Interviewer: How does a small protein grip a surface where oily side chains lie among lysines and arginines? That is the problem at this site on 50S ribosomal protein L7ae from Eubacteriales.

The target is: MNNAKWLSMLGLARRAGKLAMGHDLALQSVRDGKAQLVLTARNASPRLVREFETAGQKRAKAPRMRALPCTIDEIHFALGYRAGVLTVEDAGFAARIEELLQQEEKEWS

The starting minibinder is: MTNKEVAEDIVENMKDDFEDEGDKKMAEKLIRQIAEGAADFDPKKIAKDPELIKKMREIKKKLKNPDAKILIRAYLENVEKEAKQ

Folding the sequences together gives this model.
């Protein structure tokens, strides 16, 4: 399987207008309380990851964060935008994507 | 899977959600057009068409497929936000 279903669901979230891609838009998404799930590329810098952890913790309810099993280049190939961080701005998409990512993690173990 | 392939998978898995063939065809069109990012389905354009919004709400109510429900609900939320300005 070249594309996992969670990656395809991210593409659909983008088409539904519920995906913020890249540092500036994703950070604004978190600060505005729109982000339901923060996703970081496998090769995102530790500084980037800590920045979003800190921004999320300033919220009364922090969005969940997960590392993707794909690199920035793989995100670019799949979604058409080179991004080390994404936010999902819809609770339904966020829950579904997180579910699918957990299923893939079990397959790795 | 490409967005088109995911859309076709959703369409196949929701074929029994509708009794009315017209509703089924409309739902299939919505899923495909939204997934492909069609310009005619930009939320700003759809927000100006209250009859189409009403029809989309009726379709949403009838959907049973969970991925289709997520997609259509999220899309309509943006359309309704645009309609409010």
């Amino acid at each position: 399987m070249n594309n996992a279903k969670w990656l395809s669901m991210l593409g659909l979230a983008r088409r539904a207008g519920k995906l913020a891609m890249g540092h500036d838009l994703a950070l604004q998404s978190v600060r505005d309380g729109k982000a339901q799930l923060v996703l970081t590329a496998r090769n995102a810098s530790p500084r980037l990851v800590r920045e979003f952890e800190t921004a999320g913790q300033k919220r009364a309810k922090a969005p969940r964060m997960r590392a993707l099993p794909c690199t920035i280049d793989e995100i670019h190939f799949a979604l058409g935008y080179r991004a080390g961080v994404l936010t999902v701005e819809d609770a339904g998409f966020a829950a579904r994507i997180e579910e699918l990512l957990q299923q893939e993690e079990k397959e790795w173990s | 899977m490409t967005n088109k392939e995911v859309a076709e998978d959703i369409v196949e898995n929701m074929k029994d959600d509708f009794e009315d063939e017209g509703d089924k065809k409309m739902a299939e069109k919505l899923i495909r057009q939204i997934a492909e990012g069609a310009a005619d389905f930009d939320p700003k354009k759809i927000a100006k068409d209250p009859e189409l919004i009403k029809k989309m709400r009726e379709i949403k109510k009838k959907l049973k497929n969970p991925d289709a429900k997520i997609l259509i609900r999220a899309y309509l939320e943006n359309v309704e936000k645009e309609a409010k300005q």

Designer: It begins with two helices in contact. Helix 1 lies against the target's Ser8 and Leu12, while helix 5 covers the target's Phe93 and pairs with nearby charges. All structures and binding effects here are model predictions, not experimental findings.

Interviewer: Does N3E favour or disfavour binding?

Designer: It is predicted to favour binding. The binder's Asn3, in helix 1, only grazes the target. Glu3 packs against the target's Ser8 and Gly11 and forms salt bridges with Arg14 and Arg15. Engaging that patch more fully probably explains the gain, and the edit is kept.

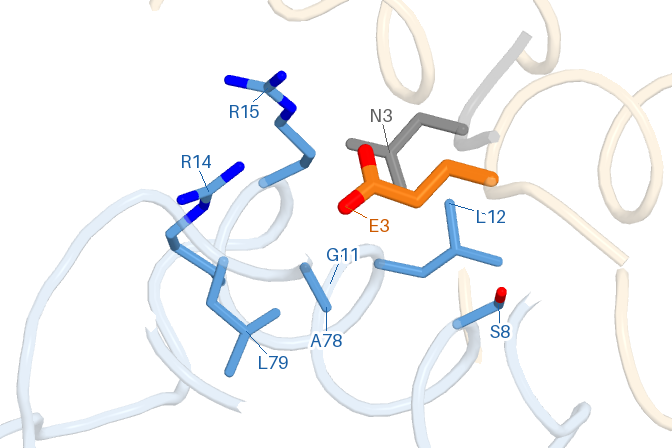
N3E near the target's Ser8, Gly11, Arg14 and Arg15, with the old side chain gray, the new one orange and target residues blue. Here and below, any dashes link polar atoms that lie close in one sampled model; the text counts only contacts that most of the models share.

Interviewer: What does F18L do to affinity?

Designer: It lowers predicted affinity. Neither side chain at this binder loop position keeps contact with the target. The binder's Glu3 loses its bridge to the target's Arg14, but any link is indirect; perhaps the larger ring supports the fold.

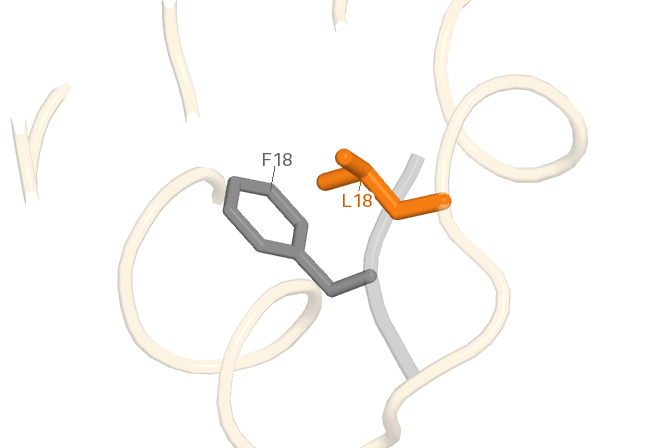
F18L, with no target residue close enough to draw.

Interviewer: Is the A74R mutant a weaker or stronger partner?

Designer: Far weaker, the predictions suggest. Ala74, in helix 5, sits against the target's Lys18 and Phe93. With arginine, the complex cannot be placed reliably, so its contacts are unknown. A long, positive side chain plausibly fits badly in a tight space beside a lysine.

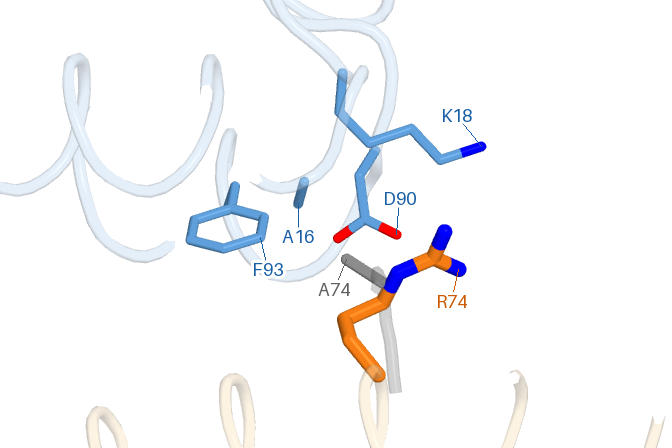
A74R beside the target's Ala16, Lys18, Asp90 and Phe93.

Interviewer: Do M1S and E3D together affect binding?

Designer: They don't appear to in the predictions. At the binder's tip, Ser1 gives up methionine's contacts with the target's Lys5 and Ser8. The shorter Asp3 keeps the bridge to the target's Arg15 but loses Arg14 and its packing. Extra packing by helix 5 may compensate. The best design so far still carries only N3E.

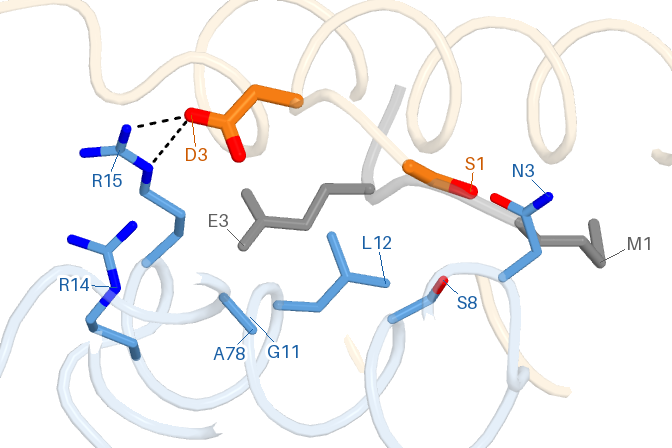
E3D and M1S near the target's Asn3, Ser8, Arg14 and Arg15.

Interviewer: Do V6L and N78H favour or disfavour binding?

Designer: The pair is predicted to favour it. In helix 1, Val6 only brushes the target's Lys5, Ser8, Met9 and Leu12, whereas the longer Leu6 packs against them all. In helix 5, His78 rests on the target's Ala16 and Gly17, which Asn78 hardly reaches in the best design so far. The binder's Leu71 and Tyr75 gain packing too. A closer fit is the likely reason, though neither edit can be credited alone. Both are carried forward with N3E.

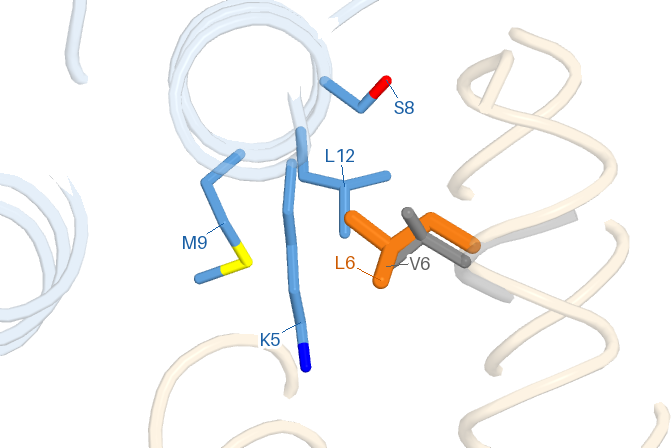
V6L among the target's Lys5, Ser8, Met9 and Leu12.

Interviewer: What does L71T do to affinity?

Designer: It lowers predicted affinity sharply. Leu71, in helix 5, spans the target's Leu12 and Phe93, and threonine scarcely reaches either. A shorter, more polar side chain probably leaves this oily patch poorly covered.

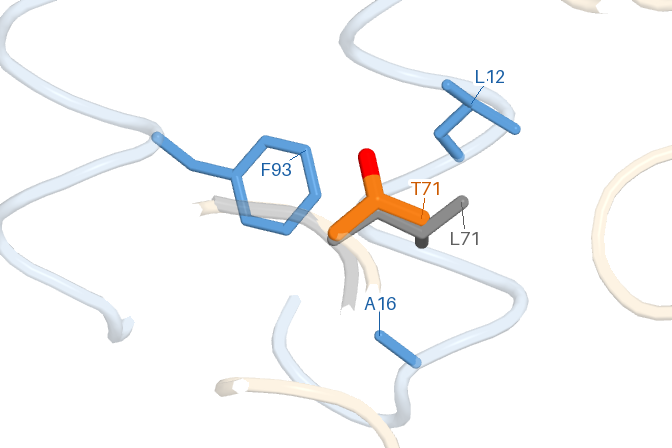
L71T facing the target's Leu12, Ala16 and Phe93.

Interviewer: Is the D9E mutant a weaker or stronger partner?

Designer: Apparently neither, as modelled. In helix 1, Glu9 forms a salt bridge with the target's Lys5, which Asp9 only skims. But the binder's Asp67 loses its bridge to that lysine, so the edit seems to trade one pairing for another. It is not kept.

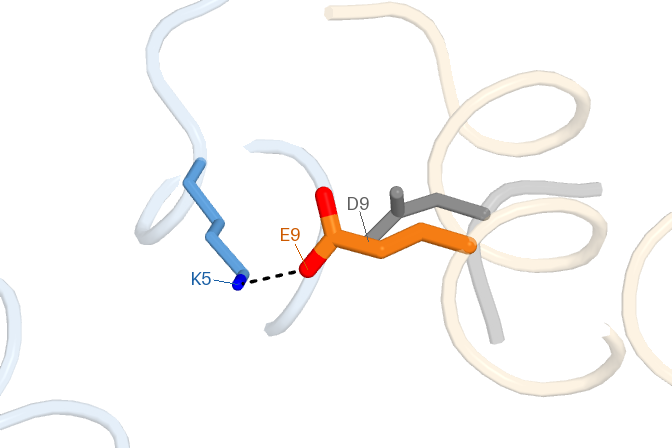
D9E next to the target's Lys5.

Interviewer: Does A39E affect binding?

Designer: No clear change is predicted. This binder loop position has no lasting target contact with either residue, so the added charge presumably finds no partner there.

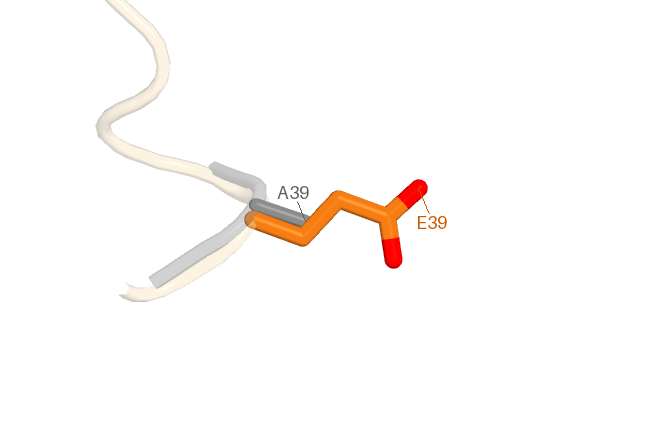
A39E, with no target residue within drawing range.

Interviewer: Does L6F favour or disfavour binding?

Designer: It disfavours binding in the predictions. Phe6 packs against the same target residues as Leu6: Lys5, Ser8, Met9 and Leu12. Some packing appears elsewhere, while the binder's Asp67 loses its bridge to Lys5. These contacts don't settle the cause, but the rigid ring may fit less comfortably than leucine.

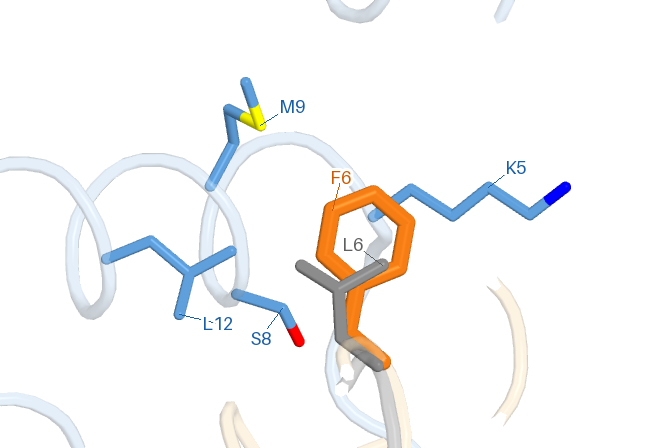
L6F against the target's Lys5, Ser8, Met9 and Leu12.

Interviewer: What does E77Y do to affinity?

Designer: Predicted affinity falls a long way. Glu77, in helix 5, forms a salt bridge with the target's Lys18, while tyrosine makes only glancing contact. The edit also removes a negative charge from beside the target's Asp90, but the lost bridge seems to matter more.

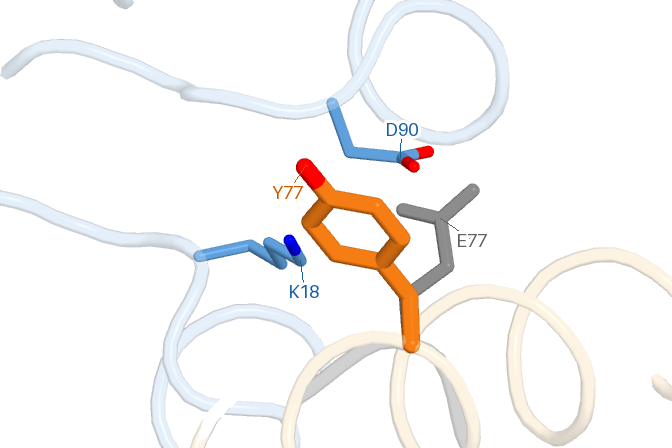
E77Y near the target's Lys18 and Asp90.

Interviewer: Is the mutant with E3N and H78K a weaker or stronger partner?

Designer: Much weaker, as computed. The binder's Asn3 loses the bridge to the target's Arg15 and the packing on Gly11. Lys78 hydrogen-bonds to the Arg15 backbone and still meets the target's Ala16, but leaves Gly17. The binder's Ala74 and Tyr75 lose packing too. Reversing the earlier gain at position 3 probably contributes, but the lysine's share is unknown.

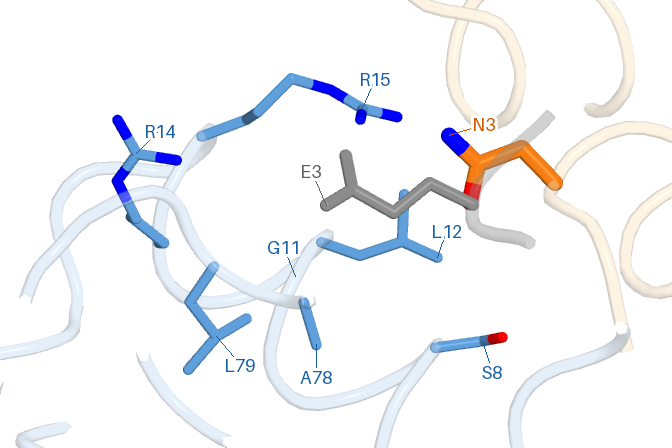
E3N near the target's Ser8, Gly11, Arg14 and Arg15.

Interviewer: Do E36A and E58K affect binding?

Designer: Not appreciably, by prediction. Position 36, in helix 2, only grazes the target's Arg15 with either residue, and position 58, in helix 4, stays clear of the target. The binder's His78 slips off the target's Ala16 without evident cost. Both charges may be too peripheral to matter.

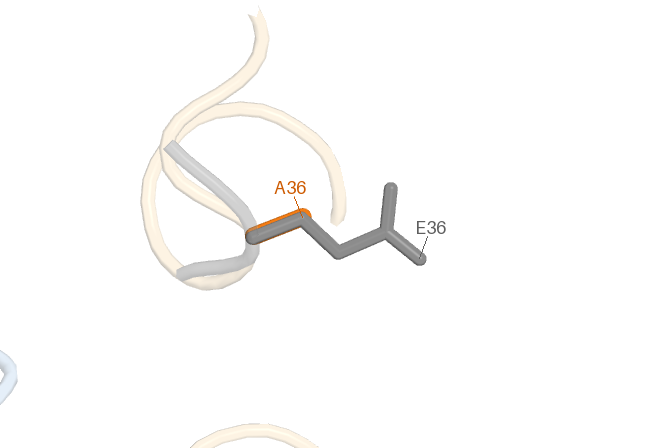
E36A, with no target residue near enough to show.

Interviewer: Do D9E and K69R favour or disfavour binding?

Designer: The pair is predicted to do neither. The binder's Glu9 again takes the target's Lys5 from Asp67. Position 69, in helix 5, stays positive and makes no steady target contact as either residue.

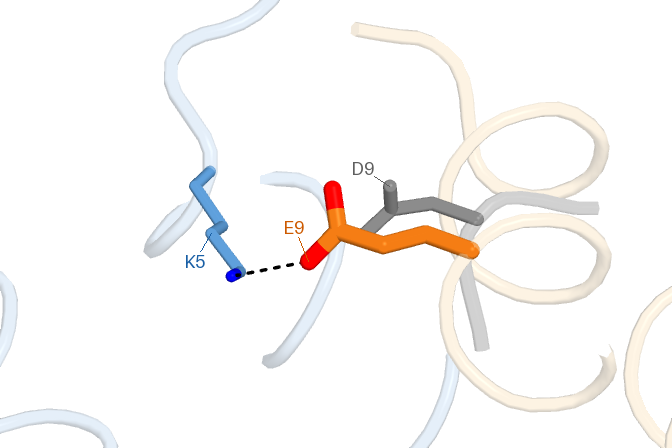
D9E beside the target's Lys5.

Interviewer: What does I10V do to affinity?

Designer: It lowers the computed affinity. Ile10, in helix 1, lightly touches the target's Leu12, and the smaller valine loses that touch. So faint a contact is an incomplete explanation; isoleucine may also brace the helix within the binder.

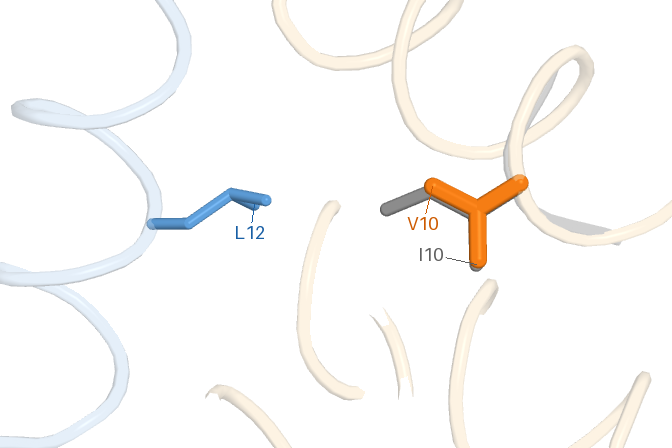
I10V near the target's Leu12.

Interviewer: Is the mutant with D9E and M26L a weaker or stronger partner?

Designer: Neither, the model suggests. The binder's Glu9 once more replaces Asp67 at the target's Lys5. Position 26, in helix 2, remains hydrophobic and away from the interface.

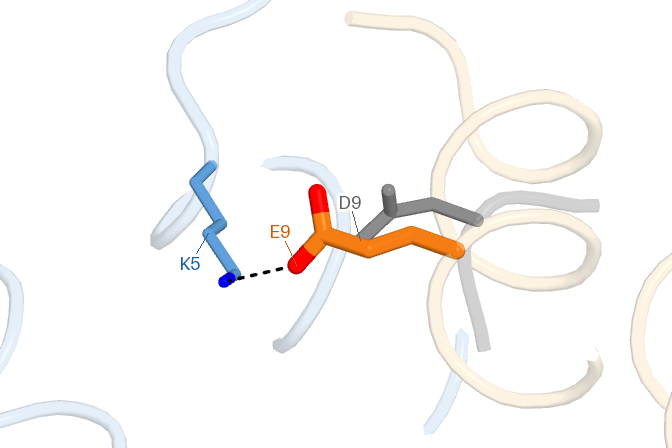
D9E alongside the target's Lys5.

Interviewer: Does E3L affect binding?

Designer: Predicted binding stays about the same. The binder's Leu3 cannot form the salt bridge, but packs against the target's Gly11, Leu12 and Arg15. The binder's Ile34 backbone and Tyr75 also gain contacts with Arg15, while His78 leaves the target's Gly17. Packing can apparently stand in for charge here, perhaps because arginine has a hydrocarbon stem. Glu3 stays.

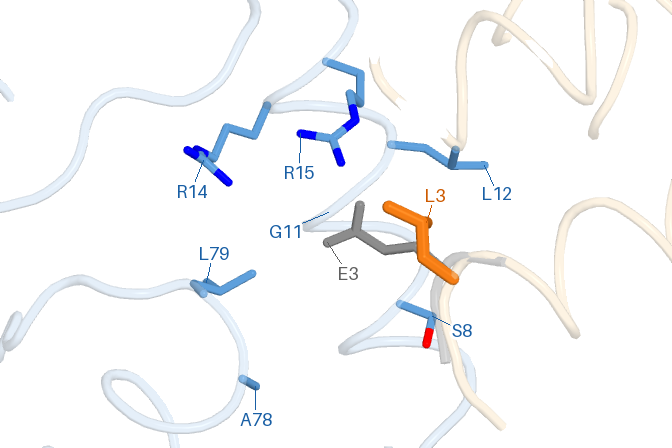
E3L near the target's Gly11, Leu12, Arg14 and Arg15.

Interviewer: Which design is best overall?

Designer: The one carrying N3E, V6L and N78H. It is predicted to bind far better than the start, with a confidently modelled interface.

Its sequence is: MTEKELAEDIVENMKDDFEDEGDKKMAEKLIRQIAEGAADFDPKKIAKDPELIKKMREIKKKLKNPDAKILIRAYLEHVEKEAKQ

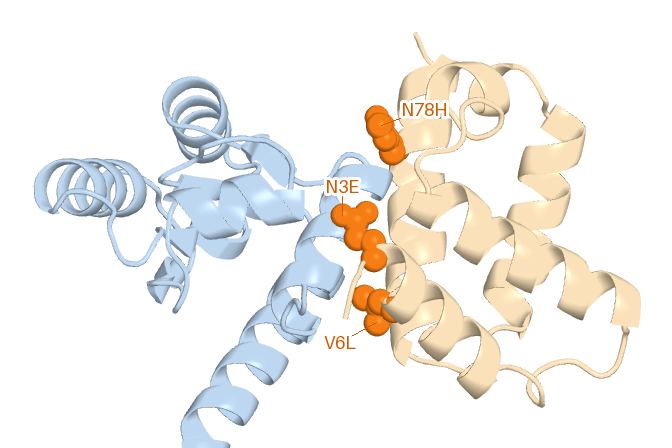
The final complex, with the target pale blue, the binder pale orange and side chains that differ from the start as orange spheres.

Interviewer: What does this target want from a binder?

Designer: The predictions favour a close-fitting hydrophobic centre edged with charge pairs. In helix 1, that means leucine at 6 against the target's Met9 and Leu12, and isoleucine at 10. Position 3 should engage the target's Arg15, through glutamate's charge or leucine's packing.

In helix 5, they favour Leu71 across the target's Leu12 and Phe93, a small residue at 74, and Glu77 paired with the target's Lys18. His78 covers the target's Ala16 and Gly17, though its separate contribution is unknown. The binder's Ile70 packs on Phe93, Asp67 pairs with the target's Lys5 and Arg96, and Arg73 with its Asp90, but these positions are never varied.

The predictions argue against arginine at 74, threonine at 71, tyrosine at 77 and phenylalanine at 6, and against shrinking Ile10 or Phe18. They offer little reward for changing peripheral charges, or for adding a salt bridge that merely displaces another.